The target is RNA polymerase from Bacteroidetes bacterium HGW-Bacteroidetes-6, possibly just one domain of it, and the binder is a nanobody. All structures and outcomes here are model predictions, and experiments might show otherwise.

Target sequence: MLIATKQQTTSAHDDTPLLVKAALDDISNFGVLYDRHYNELYRFIFRRLCDTEKSFDMCSHVFLKAMENLRKFNYTGKPFIAWLYKIALNEIYMQHRKRKLEIVYHIDVESLHQLRSDTSDENQLDREAMLMQALQKLDRDEMEIVEMRYFEKQSVGFIAGVLGISENNVSVRIFRIIKKLKGIITKSSMS

Starting nanobody: QVQLVESGGGLVQPGGSLRLSCAASRSIAGVDTVGWYRQAPGKERESVASHTKRGLIVYADSVKGRFTISRDNAKNTVYLQMNSLKPEDTAVYYCTTRINFDQESSWGQGTQVTVSS

Predicted structure:
Amino acid sequence: MLIATKQQTTSAHDDTPLLVKAALDDISNFGVLYDRHYNELYRFIFRRLCDTEKSFDMCSHVFLKAMENLRKFNYTGKPFIAWLYKIALNEIYMQHRKRKLEIVYHIDVESLHQLRSDTSDENQLDREAMLMQALQKLDRDEMEIVEMRYFEKQSVGFIAGVLGISENNVSVRIFRIIKKLKGIITKSSMS
Amino acid sequence: QVQLVESGGGLVQPGGSLRLSCAASRSIAGVDTVGWYRQAPGKERESVASHTKRGLIVYADSVKGRFTISRDNAKNTVYLQMNSLKPEDTAVYYCTTRINFDQESSWGQGTQVTVSS
């Protein structure tokens, strides 16, 4: 909970409800929503696929699903981009289960600082390598929460919206994940 | 960033009209969207009107047919013409610009509109 966020571009103060209504009346008006969210959605997908062509295809598929299900979008719940992320995760996981897609999180060493601070009491050179190894032991749901919280620097509330669970549930899961990572790192250093 | 200053608010009788202005410190010709929001006491801020770069103009149902958003690129100014005003239109009105679909929006300080007999 040491990640500061500035909430100027999303949630309660945008014109999304008006744009959604316009697109429901005439789907050709969806283009504004597409243009606004394409780059952000593509980057979200790419961070999980690490493949330009597959990410382009998935992004296109997600927007098609969004257009088909636009009546189901509830603005009062979460931002439109969070709803797109939810669709994206569902589609990525479905294709992964069907062996049509590999999930490969891209993690650079410089983005580890906050996670390392939360999982280690010491600043030692080997701790980054141990943390990377520990991350590989997380299950998919755990790794997704770490990705959004620490590498994409999303708020607990945003993550809760994407996953369709309560903020308290997200916080508890983060706490348990950090404890799990500490345990793995501690066992590795004792050997 | 873009600085925005709203003006033109005031007290008006039900059925009256006001024209709000929003002066921008930089060109607004290339921005993704210009828009107006309002916030009544004790309520959430809500979008009233938007004019997007694709040419789409949208209004909240509560103001459709009564309010008109427009812009004067030569003056870097966005307008909201408000006709047939009702007491429920009472709010602080804010001008916004969305500079780029990947970037933060700019907001003004707001101008008070009060519709009262």

Numbering runs sequentially along each chain, without an antibody scheme. The nanobody sits across a loop and a helical surface of the target. Its framework meets target residues His13 to Lys21, CDR2 covers a largely nonpolar patch including target Leu18, Ala22 and Val32, and CDR1 and CDR3 converge on target Arg36. Each variant is compared with the parent, the best design so far. Mutations are always in the binder.

What do S50L and Y59M do in CDR2? Ser50 hydrogen-bonds to target Asp15, while Tyr59 only grazes target Leu18.

Result: The variant is predicted to bind worse, with no reliable pose. Leucine cannot hydrogen-bond to the aspartate, which may explain the loss.

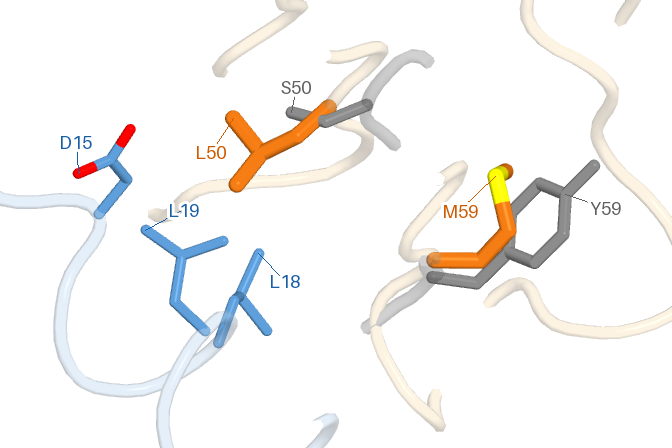
S50L and Y59M near target Asp15, Leu18 and Leu19, with old side chains gray, new ones orange and target residues blue. Each close-up shows one of several predicted models, with close polar atoms joined by dashes; the text follows the consensus of the predictions, so the two can differ.

How do R54Y and F101D fare? In CDR2, Arg54 lies against target Gly31 and Val32 and forms a salt bridge with target Asp35. In CDR3, Phe101 rests on target Asp35 and Arg36.

Result: Predicted binding is about the same, and the parent stays. Tyr54 covers target Val32 and hydrogen-bonds to target Asp35, plausibly standing in for arginine. Asp101 makes little contact.

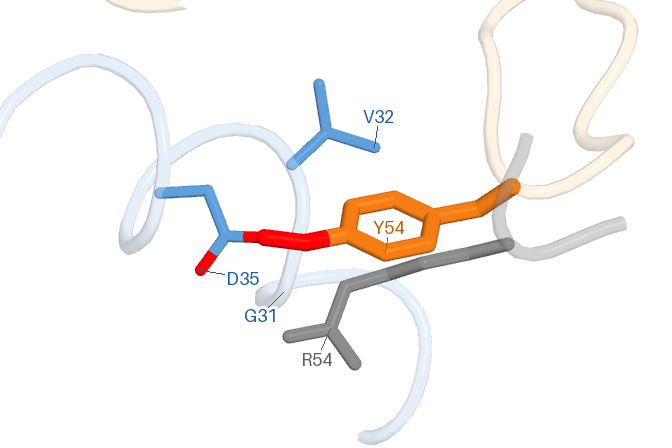
R54Y beside target Gly31, Val32 and Asp35.

What about R98Y and Q103L in CDR3? Arg98 lies against target Arg36, close to a like charge, and Gln103 has no steady partner.

Result: The modelled interaction gets stronger, and this variant becomes the parent. Tyr98 packs against target Arg36, and Leu103 against target Glu40. Binder Asn100 gains contact with target Arg36 and a hydrogen bond to the backbone of target Asp35, though the salt bridges of binder Asp32 and Asp61 disappear. Relief of charge repulsion probably helps, but neither mutation is tested alone.

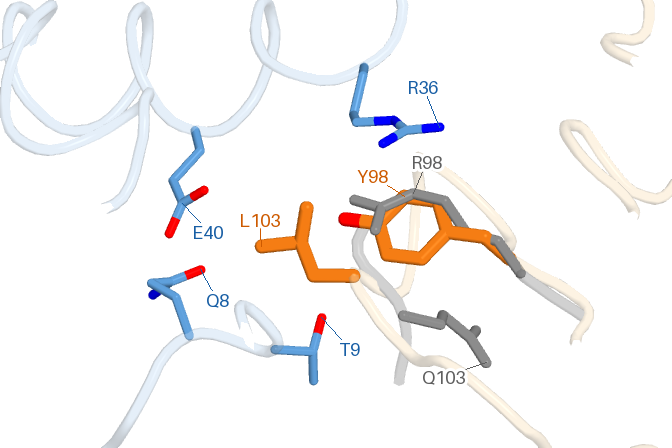
R98Y and Q103L with target Arg36 and Glu40.

What follows from D102T and L103Q? Asp102 in CDR3 has no steady contact, while Leu103 rests on target Glu40.

Result: The pair is predicted to improve binding and is carried forward. The pose shifts, and the restored Gln103 now hydrogen-bonds to target Glu40. Binder Tyr37 gains a hydrogen bond to the backbone of target Asp15, and binder Asp61 regains its salt bridge with target Lys21. Thr102 has no steady partner, so any contribution from it is probably indirect.

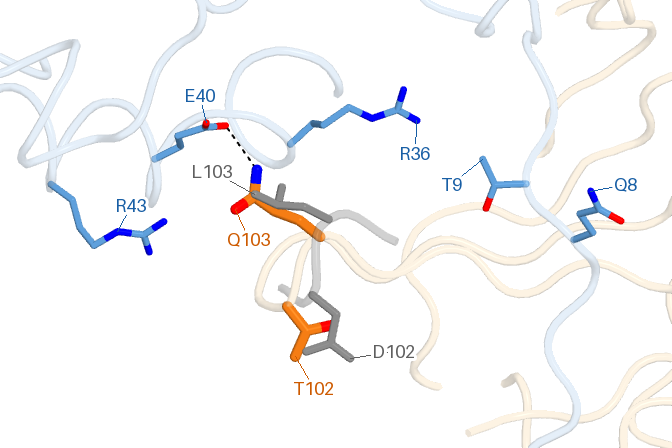
L103Q and D102T near target Arg36, Glu40 and Arg43.

How does the design respond to V58L and Y98W? Val58 in CDR2 sits against target Leu18 and Leu19, and Tyr98 against target Arg36.

Result: This is a much poorer predicted binder, without a dependable pose. Both side chains grow, so either could crowd its site.

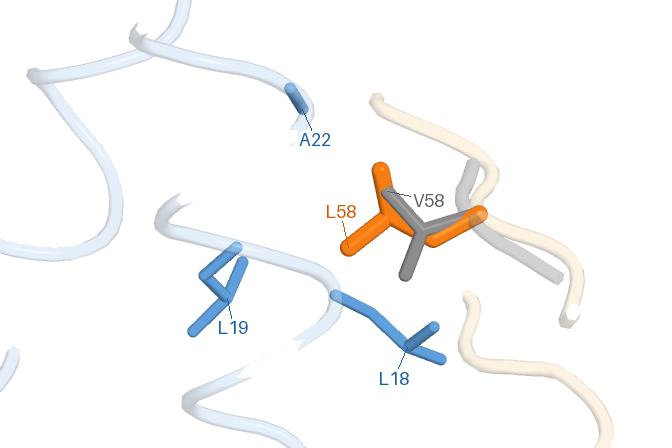
V58L beside target Leu18, Leu19 and Ala22.

What happens with T52K and R54Y? Thr52 in CDR2 touches target Val32. Arg54 now hydrogen-bonds to the backbone of target Gly31 as well as pairing with target Asp35.

Result: Predicted binding weakens sharply, and the model cannot place the binder with confidence. R54Y was tolerated in an earlier setting, so suspicion falls on the long, charged lysine beside a nonpolar valine.

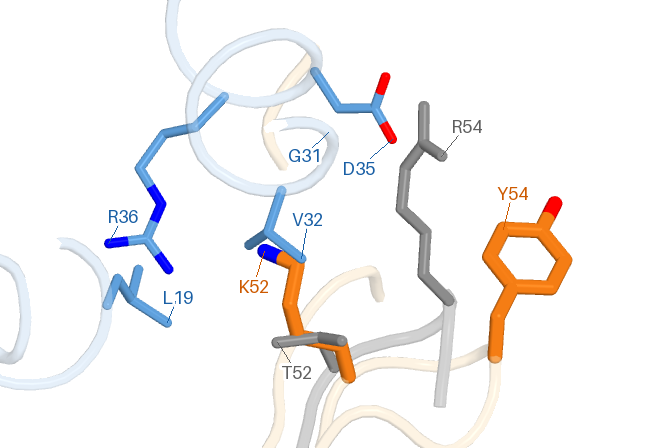
R54Y and T52K, laid onto the parent's pose, near target Gly31, Val32 and Asp35.

Where do Y59F and Y98S lead? Tyr59 skims target Leu18, and Tyr98 lies along target Arg36.

Result: The variant is predicted to bind far worse. Phe59 still skims the leucine, but Ser98 has no steady contact. The pose shifts, and binder Asn100 loses its hold on target Asp35. The missing ring at 98 is the likelier cause.

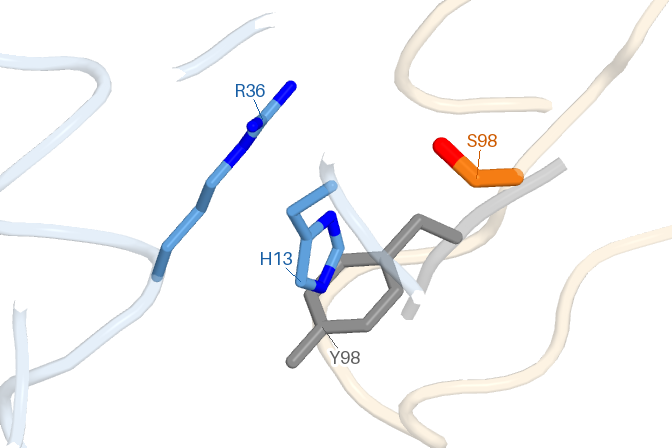
Y98S with target His13 and Arg36.

What is the effect of T33D and L56I? Thr33 in CDR1 hydrogen-bonds to target Arg36, and Leu56 in CDR2 spans target Ala22, Asn29 and Val32.

Result: The modelled interaction gets much weaker, and no trustworthy pose emerges. Aspartate could in principle pair with the arginine, and isoleucine remains nonpolar, so shape may matter more than chemical class here.

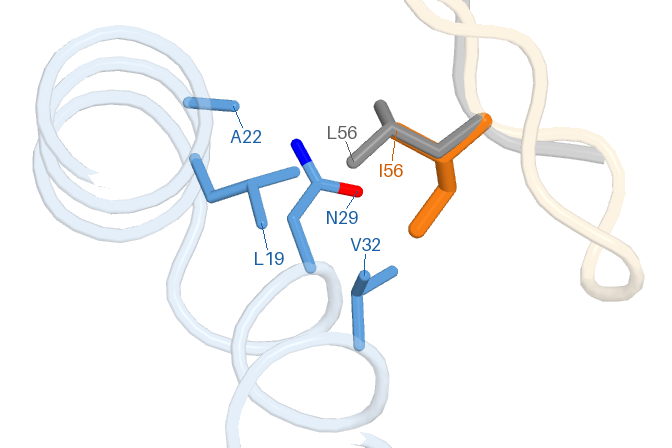
L56I among target Leu19, Ala22, Asn29 and Val32.

How about T33Y with V58L? Thr33 bonds to target Arg36, and Val58 meets target Leu18 and Leu19.

Result: These mutations are predicted to impair binding severely, leaving the pose uncertain. Tyrosine may be too large to reproduce threonine's hydrogen bond, but V58L also appeared in an earlier steep loss.

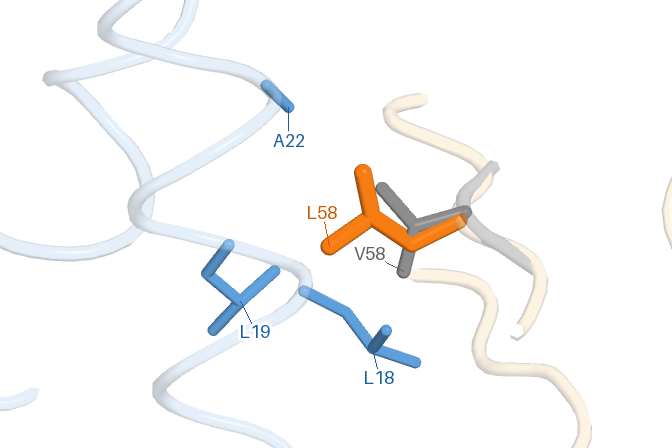
V58L, laid onto the parent's pose, by target Leu18, Leu19 and Ala22.

What comes of L56E and V58L? Leu56 and Val58 together cover the patch formed by target Leu18, Leu19, Ala22 and Val32.

Result: Predicted binding is far weaker, with no settled pose. Glutamate would bring charge onto a nonpolar surface. All three variants carrying V58L fare badly, which casts doubt on it without isolating it.

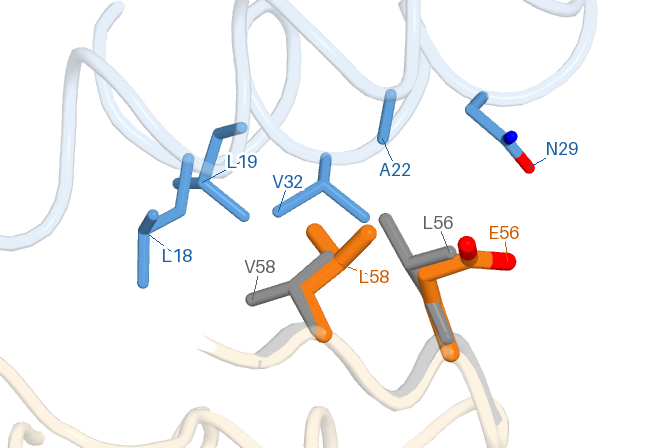
L56E and V58L, laid onto the parent's pose, near target Leu18, Leu19, Ala22 and Val32.

What do T52W and N100K bring? Thr52 contacts target Val32, while Asn100 in CDR3 touches target Arg36 and hydrogen-bonds to the backbone of target Asp35.

Result: A far poorer predicted binder emerges, with no credible placement. Tryptophan may not fit at 52, and lysine would put positive charge next to the target's arginine.

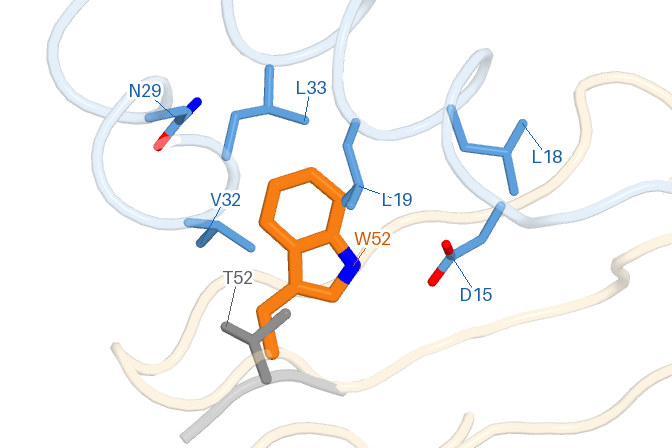
T52W, laid onto the parent's pose, near target Leu19, Asn29, Val32 and Leu33.

How do R26K and Y59R compare with the parent? Arg26 in CDR1 has no steady contact, and Tyr59 just brushes target Leu18.

Result: The modelled interaction is essentially unchanged, so the parent is kept. Lys26 finds no partner and Arg59 stays at the margin, suggesting that neither side chain carries much load.

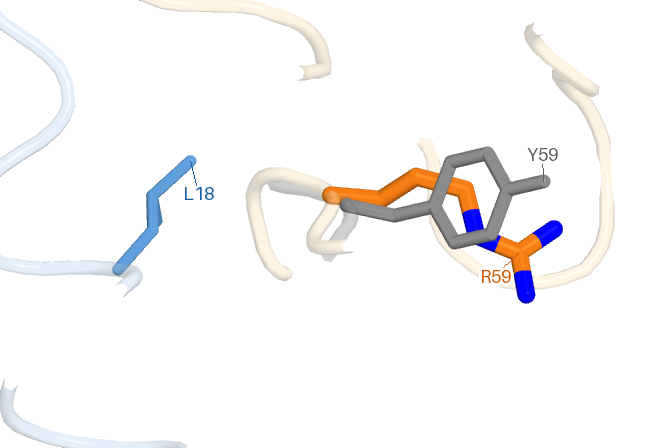
Y59R beside target Leu18.

What changes with V58A and Q103G? Val58 touches target Leu18 and Leu19, and Gln103 hydrogen-bonds to target Glu40.

Result: The pair is predicted to weaken binding. Ala58 keeps target Leu18 but no longer reaches Leu19, and Gly103 loses the hydrogen bond. Either loss could matter, and a new contact between binder Ser47 and target Leu18 apparently does not compensate.

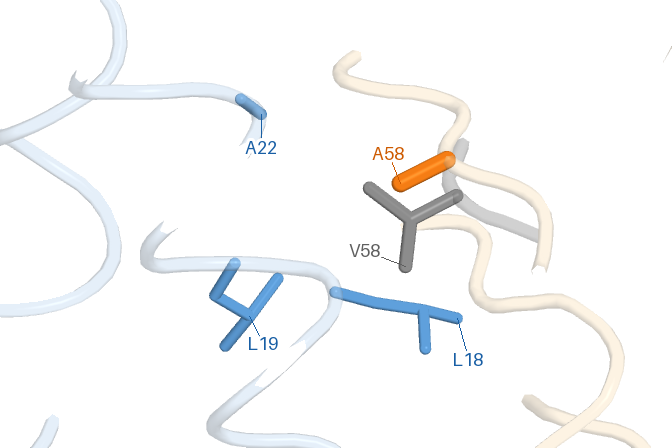
V58A with target Leu18, Leu19 and Ala22.

What happens under S50Q and Y59P? Ser50 hydrogen-bonds to target Asp15, and Tyr59 lies at the edge of target Leu18.

Result: The variant is predicted to bind much worse and has no reliable pose. Glutamine is polar but perhaps too long for serine's place, while proline could distort the backbone next to binder Val58.

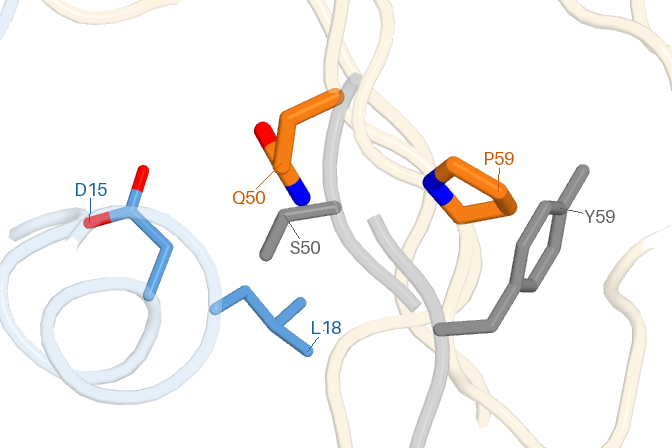
S50Q and Y59P near target Asp15 and Leu18.

What do T33A and S50A do? The hydroxyls of Thr33 and Ser50 bond to target Arg36 and Asp15, respectively.

Result: The modelled interaction becomes far weaker. Ala33 hardly reaches the target, and Ala50 touches target Asp15 without a hydrogen bond. The pose shifts, and binder Tyr37 loses its backbone hydrogen bond too. Since alanine adds no bulk, at least one of the hydroxyls seems important.

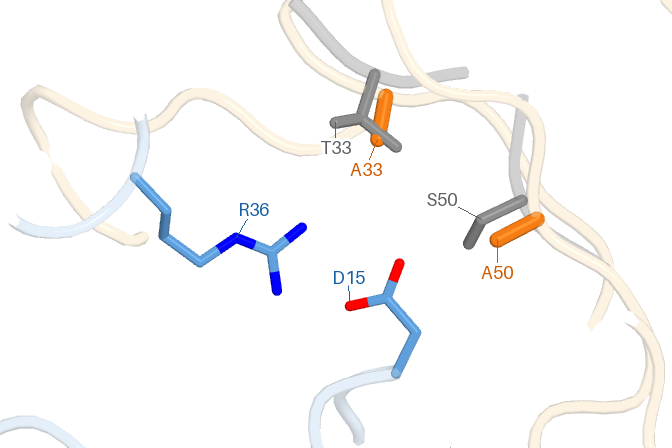
T33A and S50A with target Asp15 and Arg36.

How do Y59F and F101L play out? Tyr59 grazes target Leu18, and in this parent Phe101 only brushes target Asn39.

Result: Predicted binding holds about level, and the parent stays. Both replacements keep the same faint contacts. This tolerance of Y59F strengthens the case that Y98S drove the earlier loss.

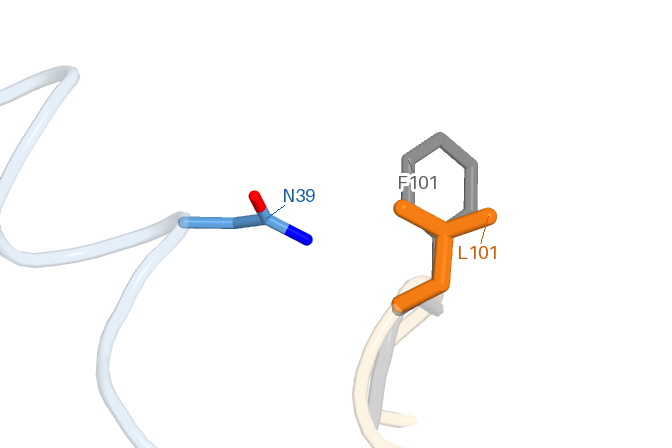
F101L beside target Asn39.

What about T52I and V58F? Thr52 rests on target Val32, and Val58 on target Leu18 and Leu19.

Result: The mutations are predicted to impair binding greatly, with no convincing pose. Both are nonpolar, like the surface they face, so the added volume is a plausible problem.

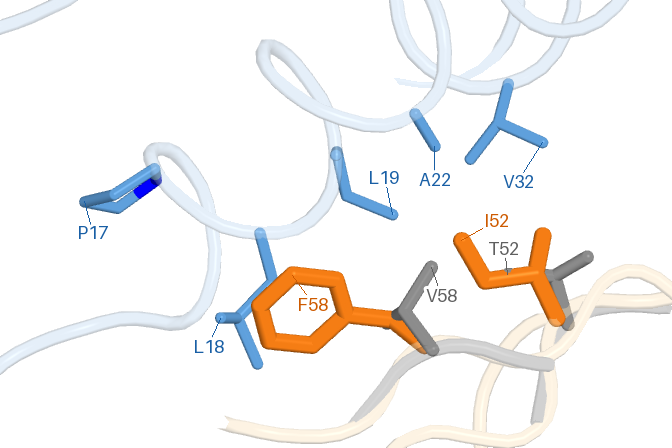
V58F and T52I, laid onto the parent's pose, near target Leu18, Leu19, Ala22 and Val32.

Where do R54H and Y98Q leave the design? Arg54 engages target Gly31, Val32 and Asp35, while Tyr98 packs against target Arg36.

Result: Predicted binding drops steeply. His54 and Gln98 make only glancing contact with target Asp35 and Arg36, respectively. The pose shifts, and binder Leu56 comes off target Val32. Histidine probably lacks the reach, and glutamine the broad face, of the residues they replace.

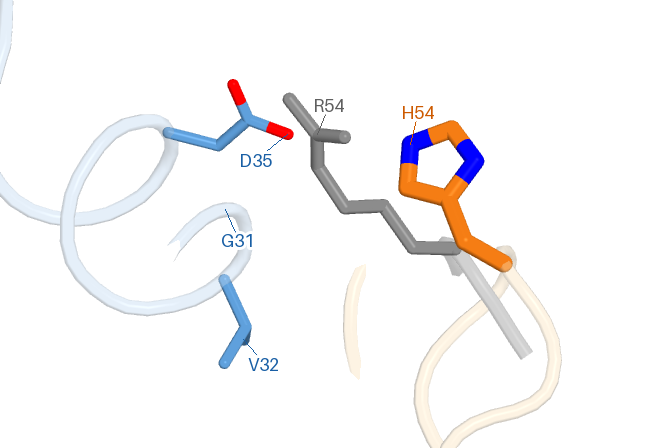
R54H with target Gly31, Val32 and Asp35.

The best design overall is the parent that emerged from D102T and L103Q. Because Gln103 is restored, it differs from the start only by R98Y and D102T. It is predicted to bind far better than the start, with moderate confidence in the modelled interface.

Final nanobody: QVQLVESGGGLVQPGGSLRLSCAASRSIAGVDTVGWYRQAPGKERESVASHTKRGLIVYADSVKGRFTISRDNAKNTVYLQMNSLKPEDTAVYYCTTYINFTQESSWGQGTQVTVSS

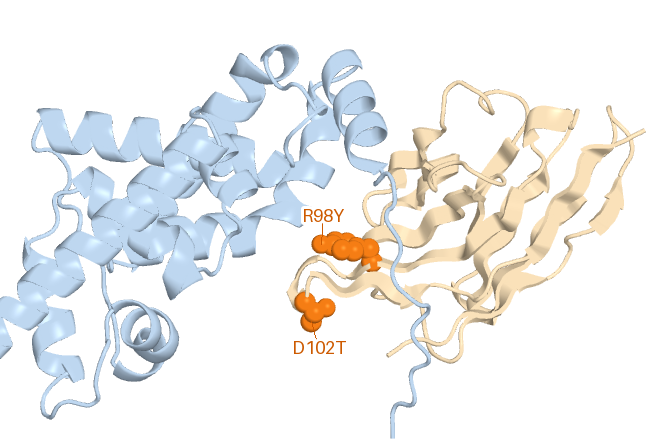
The final complex, with the target pale blue, the binder pale orange and side chains that differ from the start as orange spheres.

Since mutations come in pairs, the preferences of single positions are inferences. Around target Arg36, the predictions favor tyrosine at binder position 98, supported by Thr33 and Asn100, and disfavor positive charge close by. They favor a small hydroxyl at Ser50 for target Asp15, a long hydrogen-bond donor such as Arg54 for target Asp35, and Gln103 for target Glu40, alongside Thr102. Framework Tyr37, Arg45 and Asp61 hold the target's loop and Lys21, though they are never varied.

On the nonpolar patch, the predictions favor the close fit of binder Thr52, Leu56 and Val58. Positions 26, 59 and 101 appear more forgiving, proline at 59 aside. The changes to avoid are extra bulk at 50, 52 or 58, charge on the nonpolar patch, stripping the hydroxyls from 33 and 50, and giving up the tyrosine at 98.